Antibody Fv variants against an MmcQ/YjbR family protein

The target was an MmcQ/YjbR family DNA-binding protein from Bacillota: MNKKELAAHCLTQTGAREDYPFGPDPLVMKVASKMFALISDEGGFDNIALKCEPETAYLLRQQYAAVKPGYHLNKQHWNTVVMDGTVPDEEIRAMIDHSYALVARKLTRAEKQSLGL

The starting Fv, numbered sequentially along each chain, was: VH: EVQLVQSGAEVKKPGASVKVSCKASGYTSTFSILHWVRQAPGQGLEWIGGIFGGSGFTKYRQKFQGRVTMTADTSTSTVYMELSSLRSEDTAVYYCARLTLILRPRGARLGDMVWGQGTLVTVSS VL: DVQVTQSPSSLSASVGDRVTITCRSSQSINKNSLFNYLSWYLHKPGKAPQLLIYETSNRASGVPDRFSGSGSGTDFTLTISSLQPEDFATYYCMQSRDIQLTFGQGTKVEIK

The predicted pose of the binder on its target:
């Protein structure tokens, strides 16, 4: 998947929106005020940082070389996935869905009601 | 569905090495852990180690560290376990067992554990 | 290393009996996780082990409801509510910790 495809899948999530709080790179995907994905094209490959339960994050890093600890993020809760072709697209979509679910679960009751969650 | 087929029985002398193969047929997800477990005659089940199907990262029981090597060939969906410096107490049935991990929005979950048929390794002088 | 001890090592029972097997681990399971969980297996001679219970209390696919698992911390129980002829086998508890598996020594269930 490329940056455009990653963003498109993120935007399928209820209440997902694009933002650029740090300038033109990275593209940040948010639900309410919370980040659930950071999409960048640094280093010759597109990459996406995603929130993940710590045990799942560790297992994904052991399973895929392209899955690395989150850069400039809490390494226990964030992975960076490099789009080098070695991680199946279905697994990348599942990682996006997982990140969104973790972040959306922690929204306030008012935020959840406002978004229809 | 996944089936695991192991290589045939082996007879080895003390000090030799044995390499047992475990081939997955059917759907082969890389998001899995393949374990090796043995049962010596009159004994219970003993874990030897495991290998991640995608990265090839391994973890071995300390007792076997330095004598066991596990490798994966993703092109053939086959995992190998090699045990060196064999002793008579290494006589056992060796099983491979694949634990599938399923990534869902709530996180990774344990899937099924599928076992191979077992490989008898006999170490005798 | 994790140590896992089963009790009893063997037992004799009749068809229809309630059977209880206990498992004690040297390492606590406060909550099942991908790295730290407890399972129960059935093993018959000449066959591969068969998963019965995963994550303490969940029956694996195709496992009859006469099998149940419970427990927490260091103490766990497998119960067979009404023993059937096909249930005469050796039973193992197994703990995973940090991907390492440790089996109990086994409990042989025999016909009385």

All structures and binding effects described here were predicted computationally, not measured by experiment.

The first design introduced heavy S55->Y into the starting Fv, the initial reference. This CDR-H2 serine hydrogen-bonded to the backbone of target Q62 and Q63. The predicted effect was far weaker binding. The variant could not be placed reliably on the target, but tyrosine may have been too bulky so near the target backbone.

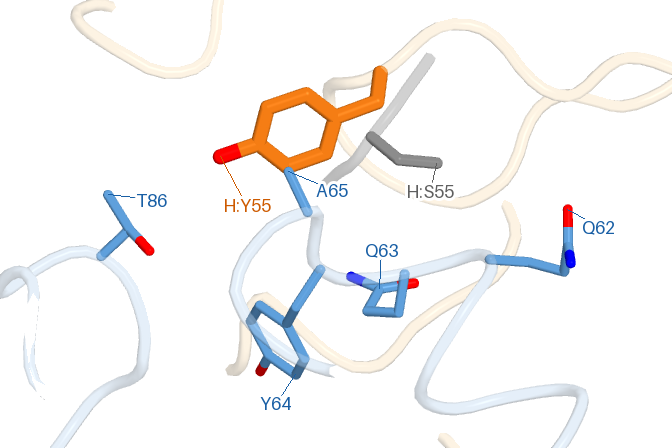
Heavy S55->Y, with the old side chain gray, the new one orange, and target Q62, Q63, Y64, A65 and T86 blue. Dashes in these pictures mark polar contacts in a single prediction; the text follows the consensus of the predictions, so the two can differ.

Heavy F31->S + light F35->S removed two rings, the first resting on target Q63 and the second on target E55, Y58 and L59. Compared with the reference, computed affinity hardly changed, and neither edit was kept. Heavy S31 only grazed the target, while light S35 hydrogen-bonded to target E55, perhaps offsetting lost packing.

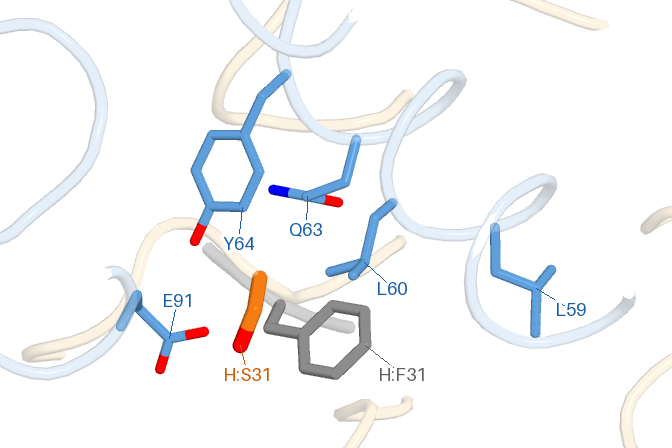
Heavy F31->S with target L59, L60, Q63, Y64 and E91.

Heavy T30->H replaced a CDR-H1 threonine that skimmed target Q63 and Y64. Modelled binding was about as strong as in the reference, which was retained. Histidine lay against target Y64, apparently with little net benefit.

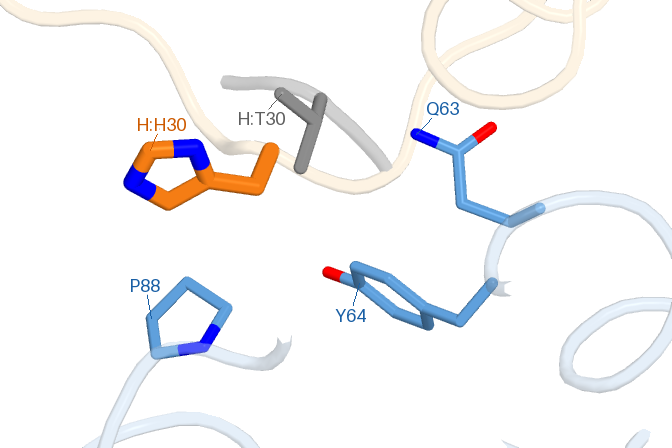
Heavy T30->H with target Q63, Y64 and P88.

Heavy G54->N added a side chain where a CDR-H2 glycine scarcely reached target Q63. Predicted recognition was better, and this design became the reference. Asparagine packed against target Y64, probably filling space that glycine left empty, although contacts with target L59 and E55 also shifted.

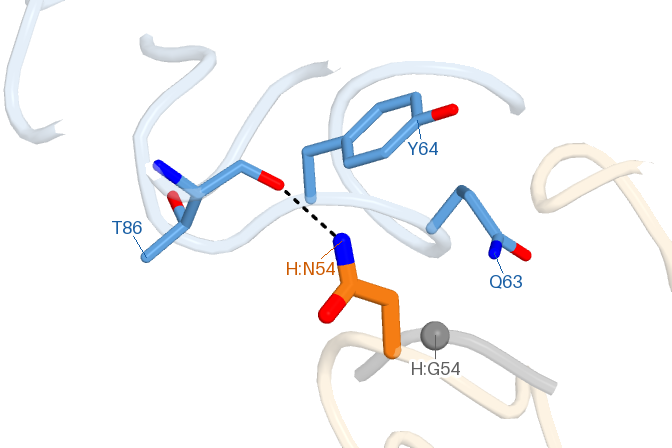
Heavy G54->N with target Q63, Y64 and T86.

The next design carried heavy T30->I + light Q100->L. The threonine now hydrogen-bonded to target Q63 and Y64 and packed against Y64 and P88, whereas the CDR-L3 glutamine had no lasting contact. The computed verdict for binding was impairment. Heavy I30 merely brushed target E91, and light L100 stayed unengaged. Losing the threonine's contacts was the likelier cause, though the edits were not separated.

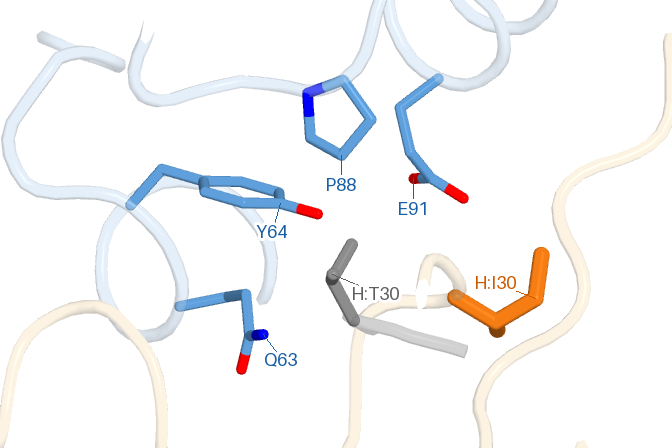
Heavy T30->I with target Q63, Y64, P88 and E91.

Heavy N54->S + heavy F57->K altered CDR-H2 residues lying against target Y64 and Q62, respectively. The expected effect was stronger binding, and both edits entered the reference. Serine contacted target Q63 and Y64, while lysine kept the Q62 contact and hydrogen-bonded to the backbone of target R61. A long side chain ending in a donor plausibly suited this polar site, but either edit could have contributed.

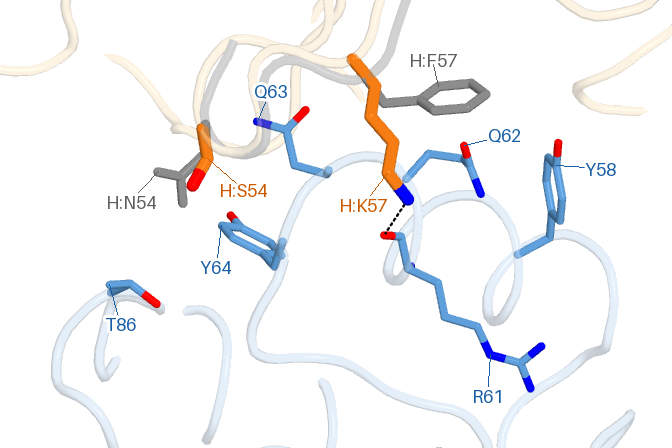
Heavy N54->S + heavy F57->K with target Y58, R61, Q62, Q63, Y64 and T86.

Heavy S32->N + heavy K57->T exchanged a serine in marginal contact with target Q63 and the lysine engaging target R61 and Q62. Relative to the reference, the design lost predicted affinity. Asparagine remained marginal, and threonine hardly met target Q62, probably being too short to reproduce the lysine's contacts.

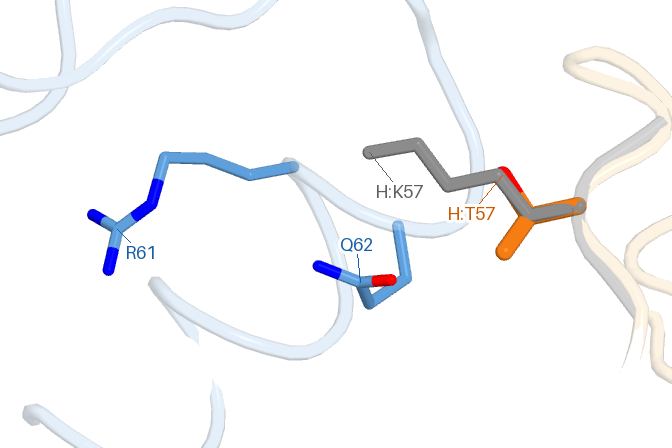
Heavy K57->T with target R61 and Q62.

In heavy F31->K + light L34->T, the outgoing phenylalanine covered target L59, L60 and Q63, while the leucine touched target L59 and hydrogen-bonded through its backbone to E55. Modelled binding was weaker than in the reference. Lysine formed a salt bridge with target E91, and threonine kept only faint contacts. Since an earlier design tolerated serine at heavy 31, the light edit may have mattered more.

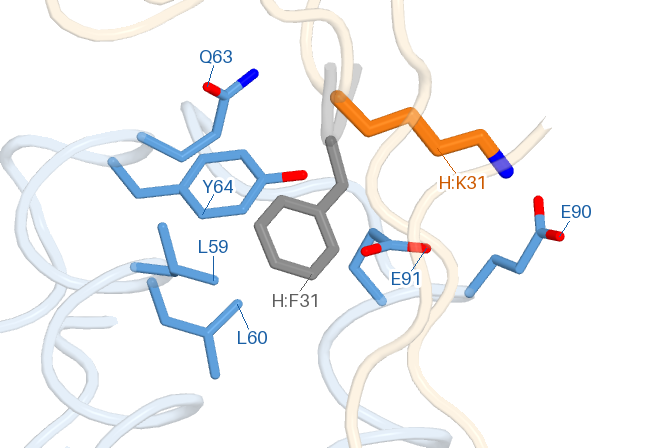
Heavy F31->K with target L59, L60, Q63, Y64, E90 and E91.

Heavy R104->S shortened a CDR-H3 residue that only grazed target H98. Predicted recognition was essentially intact, and the reference stood. Serine was equally peripheral, suggesting that the arginine contributed little, although heavy L103 lost its packing against target H98.

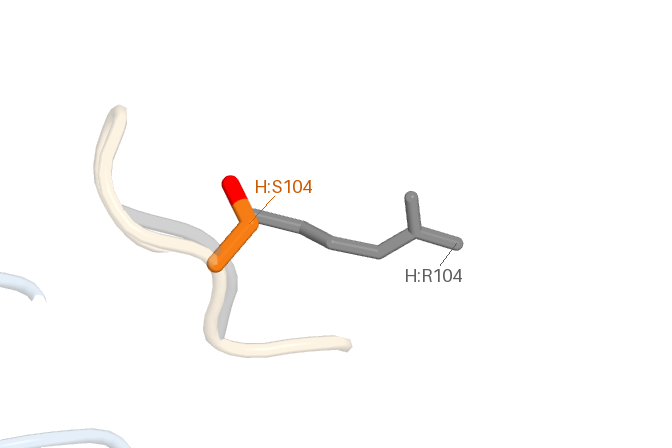
Heavy R104->S, with no target residue near enough to draw.

Heavy F31->V + heavy K57->N replaced the ring over target L59, L60 and Q63 and the lysine at target R61 and Q62. With these edits, computed binding was impaired. Valine retained target L60 and Q63 but not L59, and asparagine hydrogen-bonded to target Q62 instead of R61. This again suggested that the lysine's reach mattered, without excluding a cost from valine.

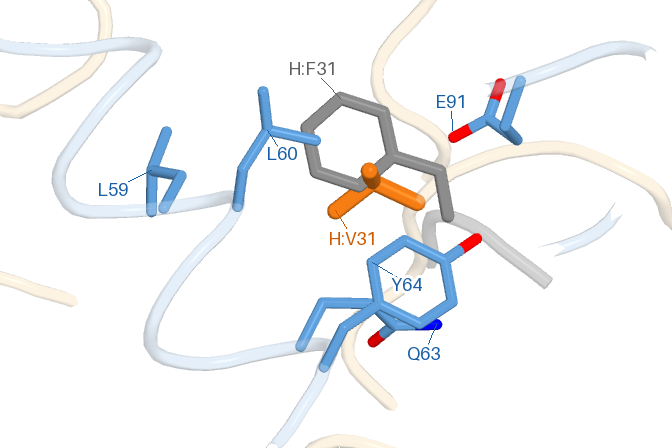
Heavy F31->V with target L59, L60, Q63, Y64 and E91.

Heavy G53->P + light F35->L changed a glycine just touching target Q63 and the ring against target E55, Y58 and L59. Binding was predicted to strengthen, and the design became the reference. Both new residues kept the old contacts, and light D98 gained a hydrogen bond to target Y58. Proline may have stiffened CDR-H2, or leucine may have made room for light D98.

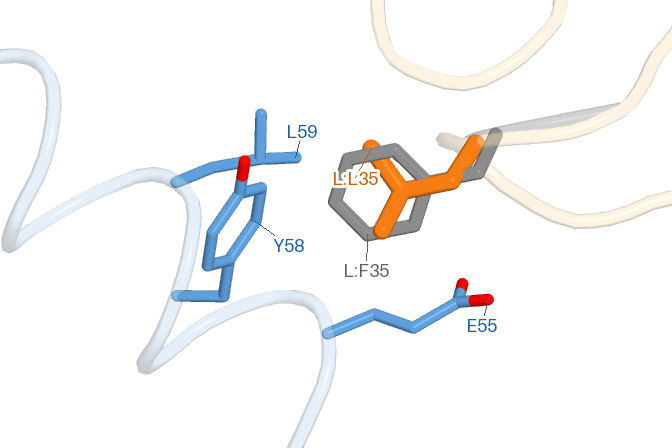
Light F35->L with target E55, Y58 and L59.

Heavy L103->N put an amide in place of the CDR-H3 leucine nestled against target A94, M95 and H98. Against the reference, the design showed a large loss of predicted affinity. Asparagine found no stable contact and the Fv sat differently on the target, suggesting that leucine had been a hydrophobic anchor.

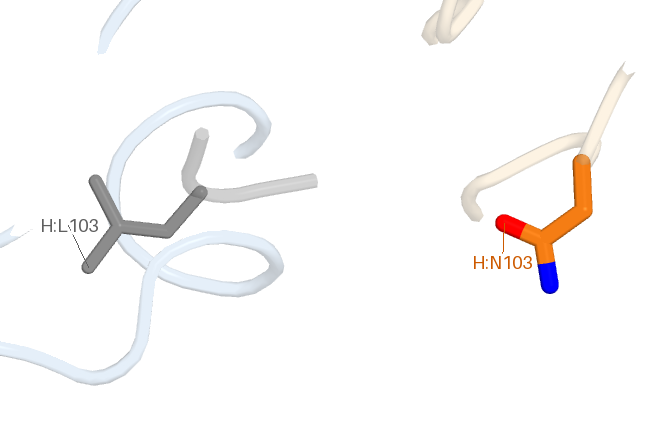
Heavy L103->N, with the old binder overlaid on the new pose and no target residue near enough to draw.

Heavy S29->F + heavy R104->F replaced a serine without persistent target contact and the arginine at the edge of target H98. Modelled binding was weaker than in the reference. Heavy F29 remained unengaged, and the backbone of heavy F104 hydrogen-bonded to target H98. Hydrogen bonds from heavy T30 to target Y64 and heavy G107 to target H98 disappeared, so the rings may have disturbed their loops.

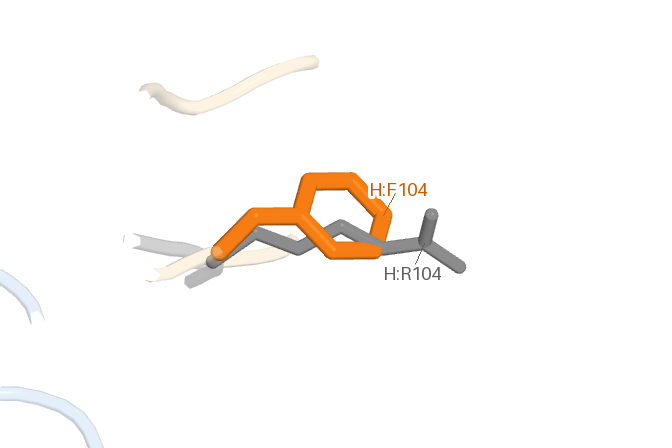
Heavy R104->F, with no target residue within drawing range.

In heavy F52->L + heavy S54->A, the original phenylalanine contacted target L59, Q62 and Q63, while the serine met target Q63 and Y64, hydrogen-bonding to Q63 through its own backbone. Predicted recognition was poorer. Leucine missed target L59, alanine lacked that hydrogen bond, and heavy K57 bonded to target Q62 instead of R61. The smaller side chains probably changed how CDR-H2 was seated.

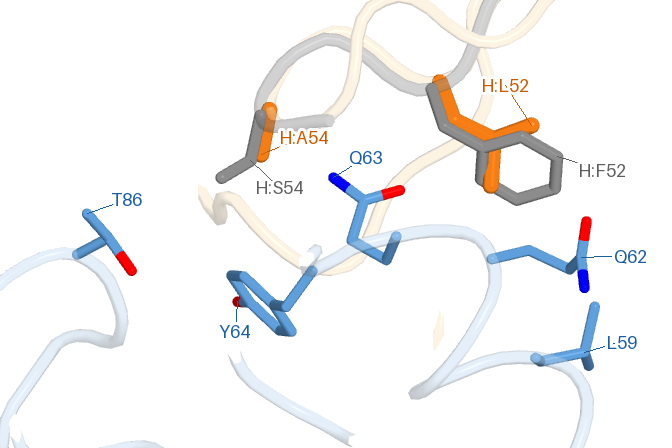
Heavy F52->L + heavy S54->A with target L59, Q62, Q63, Y64 and T86.

The best design overall, predicted to bind far better than the starting Fv, carried heavy G53->P + heavy G54->S + heavy F57->K + light F35->L: VH: EVQLVQSGAEVKKPGASVKVSCKASGYTSTFSILHWVRQAPGQGLEWIGGIFPSSGKTKYRQKFQGRVTMTADTSTSTVYMELSSLRSEDTAVYYCARLTLILRPRGARLGDMVWGQGTLVTVSS VL: DVQVTQSPSSLSASVGDRVTITCRSSQSINKNSLLNYLSWYLHKPGKAPQLLIYETSNRASGVPDRFSGSGSGTDFTLTISSLQPEDFATYYCMQSRDIQLTFGQGTKVEIK

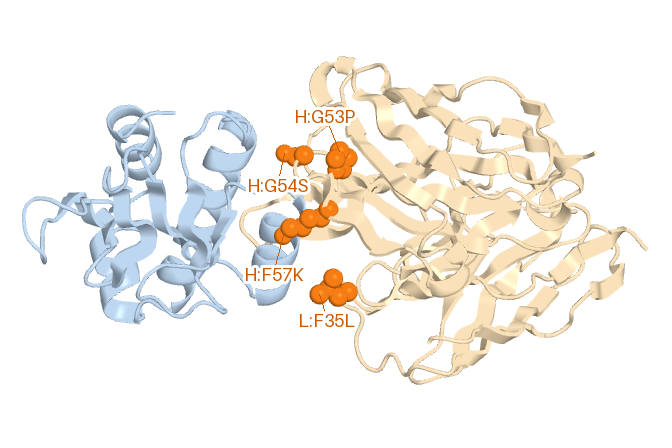
The final complex, with the target pale blue, the binder pale orange and side chains differing from the start as orange spheres.

The predictions favored a binder that held two mainly helical regions, target E55 to Y64 and target A94 to H98. Single edits gave the clearest preferences: hydrophobic leucine at heavy 103, small serine at heavy 55 beside the target backbone, and a compact polar side chain rather than glycine at heavy 54. Paired edits pointed less certainly to threonine at heavy 30 for hydrogen bonding, phenylalanine at heavy 52, proline at heavy 53, lysine at heavy 57 to reach the backbone of target R61, and leucines at light 34 and 35 around target L59.

The predictions argued against bulk at heavy 55, a polar replacement at heavy 103 and, more tentatively, shorter side chains at heavy 57 or added rings at heavy 29 and 104. They generally favored preserving existing contacts, since even a design with a new salt bridge fared worse when packing around target L59 was lost.